# Designing a minibinder for a MoaD/ThiS family protein

The target is a MoaD/ThiS family protein from Bacteroidota.

Target sequence: MKVEILLFGQISEIVGEQTIVMENINNKEELMKSMFATYPALSKMNFKIAINRELTESNLNLNDGDQVALLPPFAGG

Starting binder, the first reference: DVSIEDLEKFSLEEQYQLLILKLMAVPIELAEVFAKAMESPKKNFEKAMEKIEKNEDKIKKVFGDDSKKLMKLIKKLFKEAEKQ

The two are predicted to dock like this:
Amino acid sequence: MKVEILLFGQISEIVGEQTIVMENINNKEELMKSMFATYPALSKMNFKIAINRELTESNLNLNDGDQVALLPPFAGG
Amino acid sequence: DVSIEDLEKFSLEEQYQLLILKLMAVPIELAEVFAKAMESPKKNFEKAMEKIEKNEDKIKKVFGDDSKKLMKLIKKLFKEAEKQ
């Protein structure tokens, strides 16, 4: 199972990519855990997550081919 | 799916984040240009607006009549971010 991760603003600068593909990630919690393990600097940022272009606060399951966007906080900081 | 008119009901941060999602429907590079410029809006506003305005025809193809509202919201968010 593969999901596409879209990265914007400072998030893409930290990762070094606009888009990455992650495998074997079943839900939002696993995604965040993997992202923070690989890119520790992201743990200091209050970014939001959209799954298939919808903002979500819940721990939704991910499906193969899902598109996940990591959205930076408002730049006014 | 939130309409461009309804975006203004949300907080500025949510408007910014939802606007990034809307711009992904145009070539994804426009969403990237917008989000990257918002990291330093005072420094990047004019360059970013120039790039976005060069692609207004692509925005119009996706959003039709709503393209002008989208462009207004982009400018509003840059102005609000500059106040920060």

Every structure and effect on binding here is a computed prediction, not a measurement.

## The edges of the interface and target Phe8

Problem: Relative to the reference, would Q17H/K36R be expected to raise or lower binding?

Solution: Neither, most likely, so the reference stays. In binder helix 2, His17 keeps glutamine's contacts with target Lys48 and Leu71 and its hydrogen bond to the Pro72 backbone, adding Leu55. In helix 3, Arg36 hydrogen-bonds to target Ser12 and forms a salt bridge with Glu13, which lysine only grazes. Small packing losses elsewhere may offset these gains.

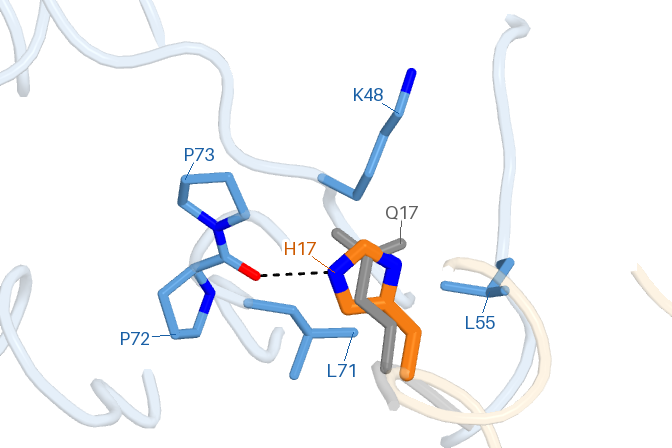
Q17H near target Lys48, Leu55, Leu71 and Pro72, with the old side chain gray, the new one orange and target residues blue. Dashes in these pictures mark polar contacts in a single prediction; the text follows the consensus of the predictions, so the two can differ.

Problem: If you tried Q17Y/E32L, what would you anticipate?

Solution: A predicted decline, so we keep the reference. Tyr17 adds target Leu55 and a hydrogen bond to the Phe74 backbone, while Leu32 in helix 3 adds target Phe8. However, binder Tyr16 loses target Pro72 and Pro73, perhaps displaced by its bulkier neighbour.

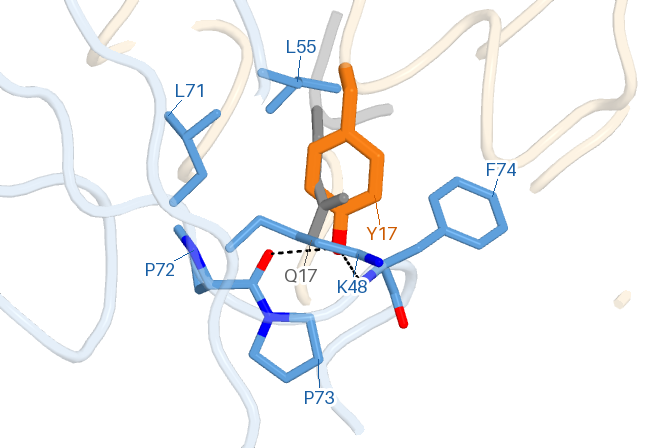
Q17Y with target Lys48, Leu55, Leu71 and Pro72 to Phe74.

Problem: After A25P/A35V, does binding go down?

Solution: No, it is predicted to rise, and this design becomes the reference. Both alanines hardly reach the target. Pro25 in helix 2 now rests against target Arg53, and Val35 in helix 3 meets Phe8 and Pro72. Slightly larger nonpolar side chains plausibly fill gaps, though the swaps share the credit.

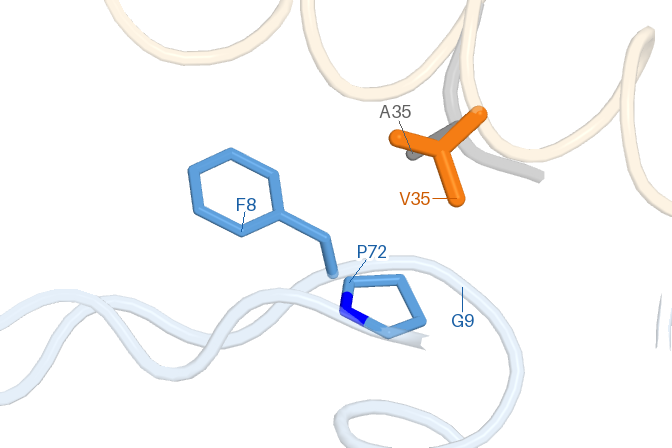
A35V beside target Phe8, Gly9 and Pro72.

Problem: What verdict would you give K36A/Q84N?

Solution: Neutral; predicted binding is flat and the reference stands. Ala36 gives up lysine's marginal contacts, and Asn84, at the binder's tail, loses glutamine's contact with target Ala75. Both positions seem peripheral.

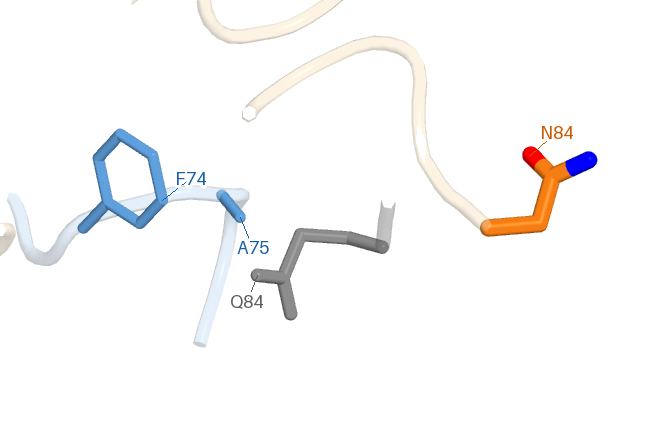
Q84N near target Phe74 and Ala75.

Problem: How would L12A/A31Y change engagement with the target?

Solution: Predicted engagement weakens sharply, with no reliable bound arrangement, so both swaps are dropped. In the reference, Leu12 of helix 2 touches target Phe74, and Ala31 of helix 3 touches Phe8. Shrinking the first may leave a hollow, and enlarging the second may cause a clash.

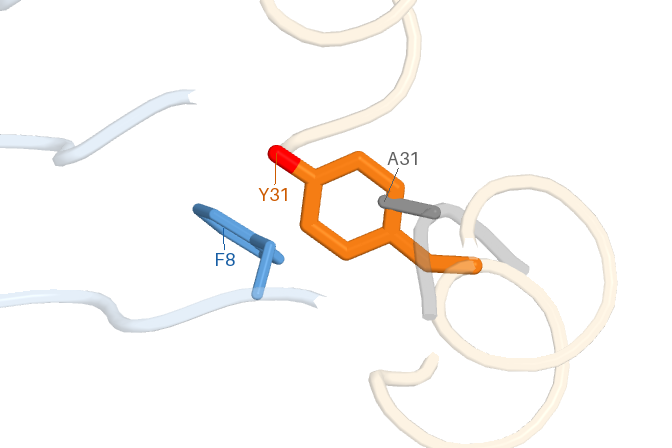
A31Y beside target Phe8.

## Along helices 2 and 3

Problem: Should we expect L21I/E39W to raise or lower binding?

Solution: Lower it greatly, most likely, so the reference holds. Ile21 in helix 2 keeps leucine's contacts with target Ala50, Arg53 and Leu71 and adds Leu55. Trp39 in helix 3 reaches target Gly76 but loses glutamate's Gly9 contact and hydrogen bond to the Gln10 backbone. That lost bond is a plausible cause, though isoleucine's different branching could also matter.

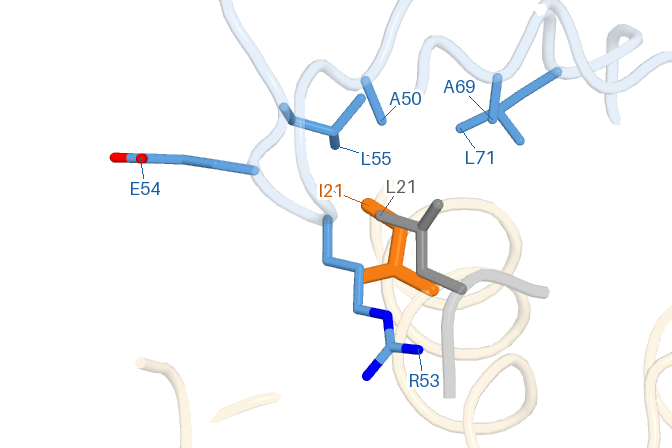
L21I among target Ala50, Arg53, Leu55 and Leu71.

Problem: What outcome would you anticipate from E13Y/V35E?

Solution: A steep predicted decline, with no dependable pose; neither swap is kept. Binder Glu13 in helix 2 normally lies against target Pro73 and Phe74, hydrogen-bonding to the latter's backbone. Tyrosine may not reproduce that fit, while Glu35 would put a charge where valine meets nonpolar target Phe8 and Pro72.

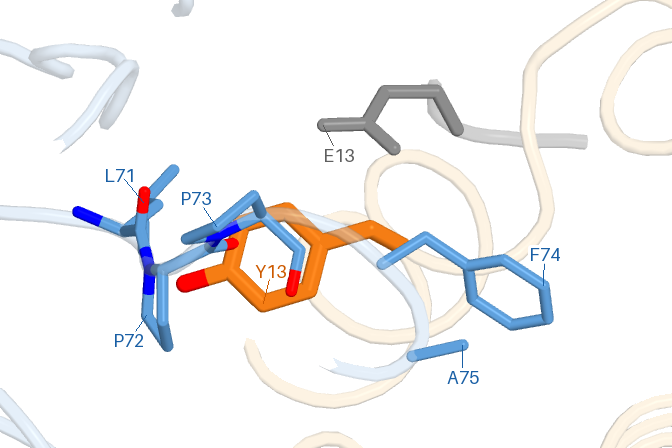
E13Y, overlaid on the reference pose, near target Pro73 and Phe74.

Problem: Does binding fall with E32I/V35H?

Solution: Yes, heavily in the prediction, which cannot place the binder convincingly. The reference stays. Isoleucine cannot make binder Glu32's hydrogen bonds to target Ser12 and the Gly9 backbone. Histidine is larger and more polar than Val35, and may fit poorly against target Phe8.

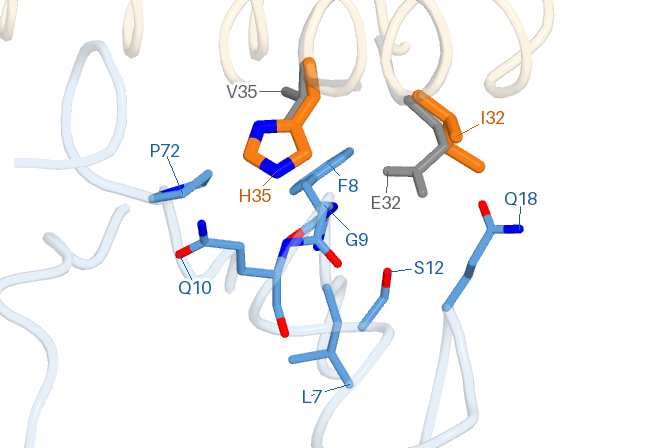
E32I/V35H, overlaid on the reference pose, near target Phe8, Gly9, Ser12 and Gln18.

Problem: What is your verdict on D1S/Q17H?

Solution: Favourable; predicted binding rises, giving a new reference. Position 1, at the binder's tip, has no stable target contact before or after. His17 adds target Leu55 and a hydrogen bond to the Pro72 backbone, which Gln17 lacks in the preceding reference. The ring may suit this site, but Q17H brings no net gain in the first design, so context or Ser1 may matter.

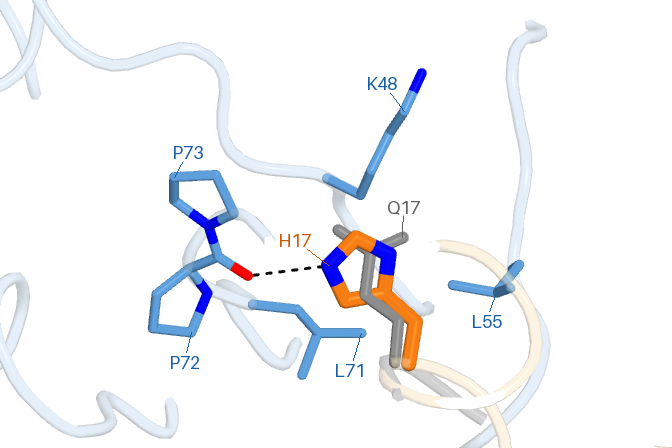
Q17H with target Lys48, Leu55, Leu71 and Pro72.

Problem: What would L18Q/M38V do to engagement?

Solution: It strengthens predicted engagement, and both swaps carry forward as the reference. Binder Gln18 in helix 2 largely gives up leucine's contact with target Leu55, while Val38 in helix 3 keeps methionine's with Phe74. The gain may be indirect: binder Ile20 and Ile28 regain target Phe8, and Ile28 also regains Leu6.

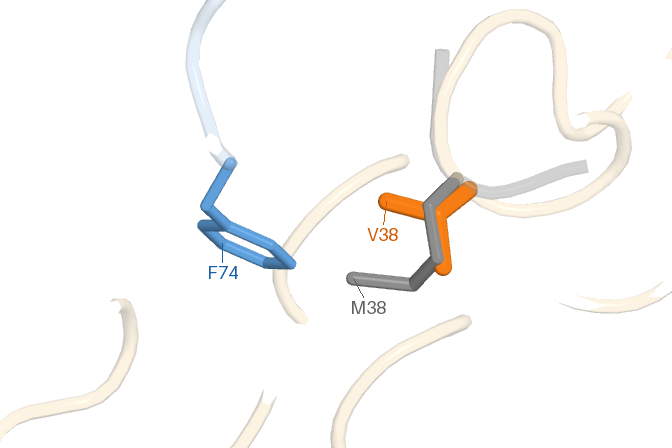
M38V beside target Phe74.

## Around target Phe8 and Phe74

Problem: Would L12M/E32Q be expected to raise or lower binding?

Solution: Probably neither, leaving the reference in place. Met12 touches target Phe74 as leucine does. Gln32 keeps glutamate's contact with target Phe8 and hydrogen bond to Gln18, but loses the bond to Gly9. Neither that bond nor the charge appears essential.

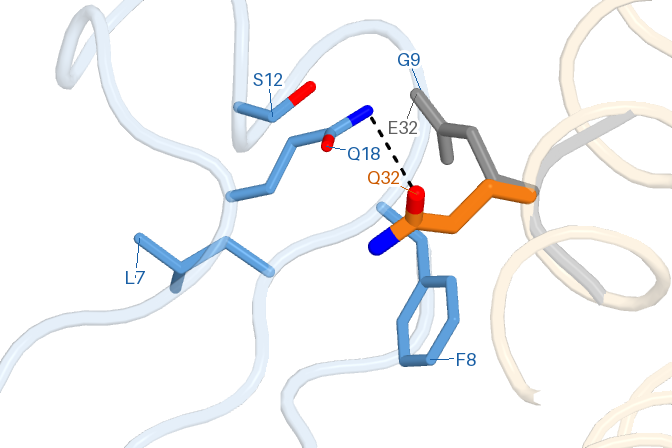
E32Q near target Phe8, Gly9 and Gln18.

Problem: If you tried V35A/K36R, what would you expect?

Solution: A predicted decline, so the reference stays. Arg36 gains a salt bridge with target Glu13. Ala35 still touches target Phe8 but offers less surface than valine, and several contacts elsewhere shift. Since the earlier design with Arg36 is neutral, losing valine is the likelier cause.

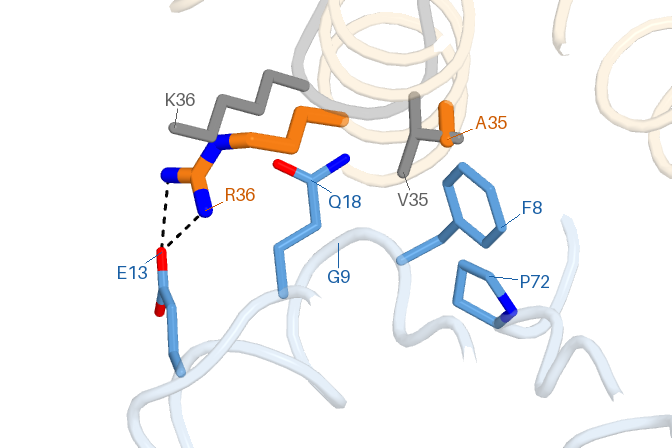
V35A/K36R near target Phe8, Gly9, Glu13 and Pro72.

Problem: Does S1N/I28L make binding drop?

Solution: No, it is predicted to stay level, and the reference remains. Asn1, like serine, only brushes target Glu54. Leu28 in helix 3 covers target Leu6 and Phe8 as isoleucine does, suggesting that either shape suits this nonpolar patch.

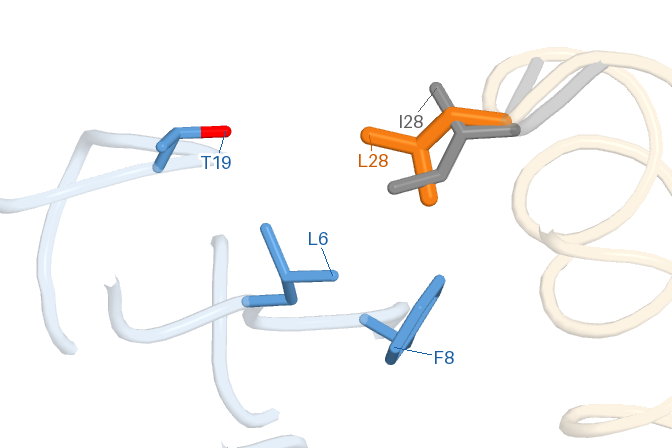
I28L beside target Leu6 and Phe8.

Problem: How would you judge Y16I/L21W?

Solution: Very unfavourable; predicted binding collapses without a credible pose, and both swaps are discarded. Isoleucine removes the helix 2 ring that lies against target Pro73 and Phe74. Tryptophan may be too large for binder Leu21's site among target Ala50, Arg53, Leu55 and Leu71.

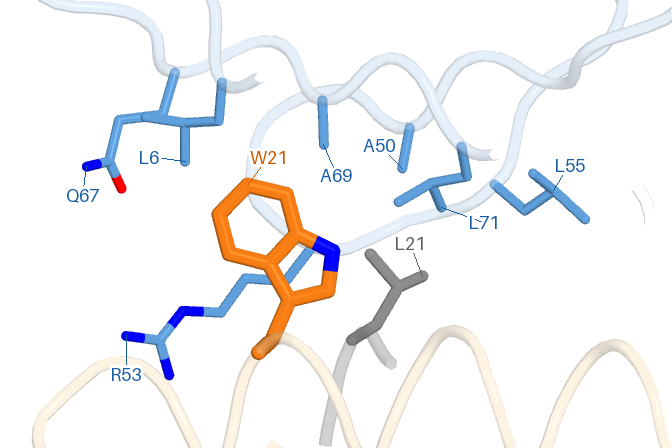
L21W among target Ala50, Arg53, Leu55 and Leu71.

## Helix 5 and the central contacts

Problem: How would L77A/Q84I affect engagement?

Solution: Predicted engagement is essentially unchanged, as is the reference. Ala77 in helix 5 nearly loses leucine's contact with target Phe74, while position 84 shifts from target Ala75 to Phe74. One nonpolar contact may compensate for the other.

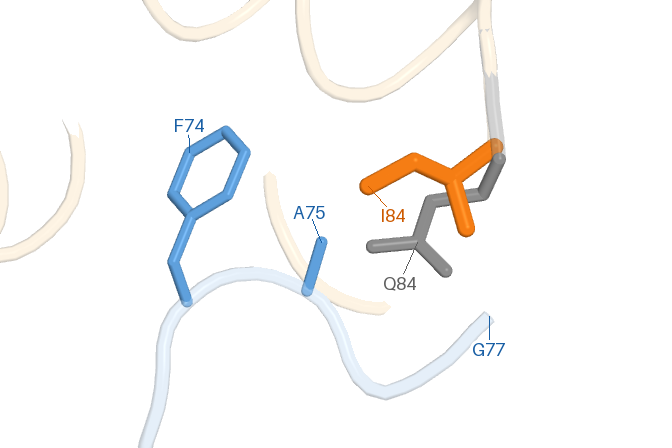
Q84I near target Phe74 and Ala75.

Problem: Is E13R/A31V expected to raise or lower binding?

Solution: Lower it markedly, most likely, so we keep the reference. Arg13 loses glutamate's hold on target Pro73 and Phe74, including the hydrogen bond, and brings a positive charge near target Lys48. Repulsion is a reasonable inference, though Val31, still touching target Phe8, may also crowd alanine's space.

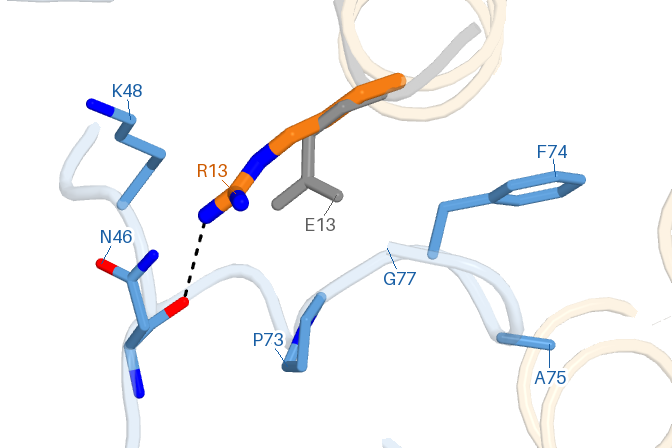
E13R near target Lys48, Pro73 and Phe74.

Problem: What would you anticipate from L21K/E80D?

Solution: A large predicted decline, with no trustworthy placement; the reference stands. Lysine puts a positive charge into binder Leu21's largely nonpolar site, beside target Arg53. That seems costlier than shortening Glu80, which touches target Phe74 from helix 5, but the effects are not separated.

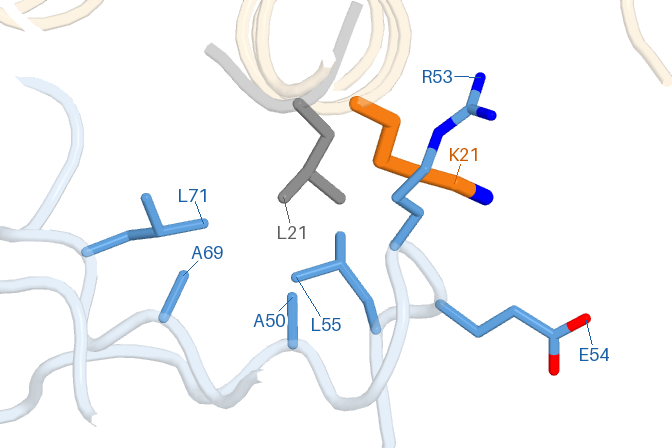
L21K among target Ala50, Arg53, Leu55 and Leu71.

Problem: After V35Y/L77Y, does binding decrease?

Solution: Yes, predicted binding falls steeply and the pose is uncertain, so neither swap is kept. Binder Val35 touches target Phe8, and binder Leu77 touches Phe74. Tyrosine may overfill either site.

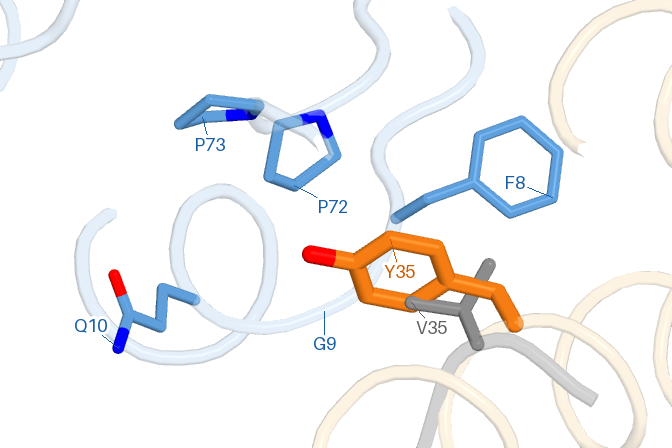
V35Y near target Phe8, Gly9 and Pro72.

## What this target wants

The best design carries D1S/Q17H/L18Q/A25P/A35V/M38V. It is predicted to bind far better than the start, with a confidently modelled interface.

Final sequence: SVSIEDLEKFSLEEQYHQLILKLMPVPIELAEVFVKAVESPKKNFEKAMEKIEKNEDKIKKVFGDDSKKLMKLIKKLFKEAEKQ

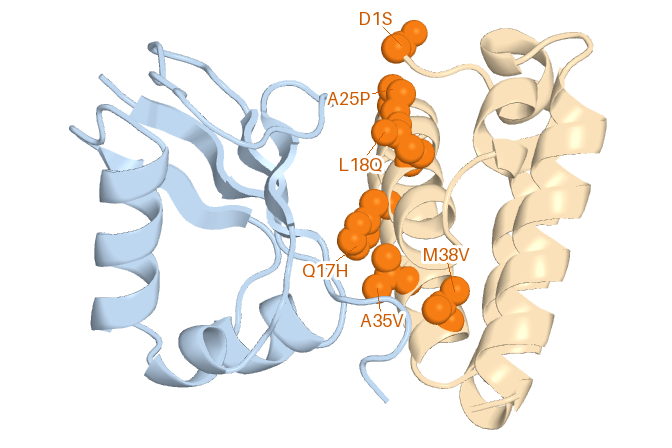
The final complex, with the target pale blue, the binder pale orange and side chains changed from the start as orange spheres.

The predictions favor close nonpolar packing around two target rings. Phe8 is covered by binder Ile20, Met24, Ile28, Ala31 and Val35, and Phe74 by binder Leu12, Tyr16, Val38 and helix 5. Binder Leu21 fills the site beside target Leu71, with Pro25 against target Arg53. Medium-sized nonpolar alternatives, such as Met12 or Leu28, appear tolerated.

The predictions also favor polar side chains that reach the target backbone: binder Glu13 to Phe74, His17 to Pro72 and Glu39 to Gln10. Binder position 32 appears content with glutamate or glutamine, while positions 1, 36 and 84 seem permissive.

Since swaps come in pairs, individual preferences remain inferences. The patterns to avoid are bulky rings at binder positions 21, 31 and 35, charge at 21 or 35, and arginine at 13, near target Lys48. Valine at 35 looks well matched, as every design that replaces it is predicted to bind worse.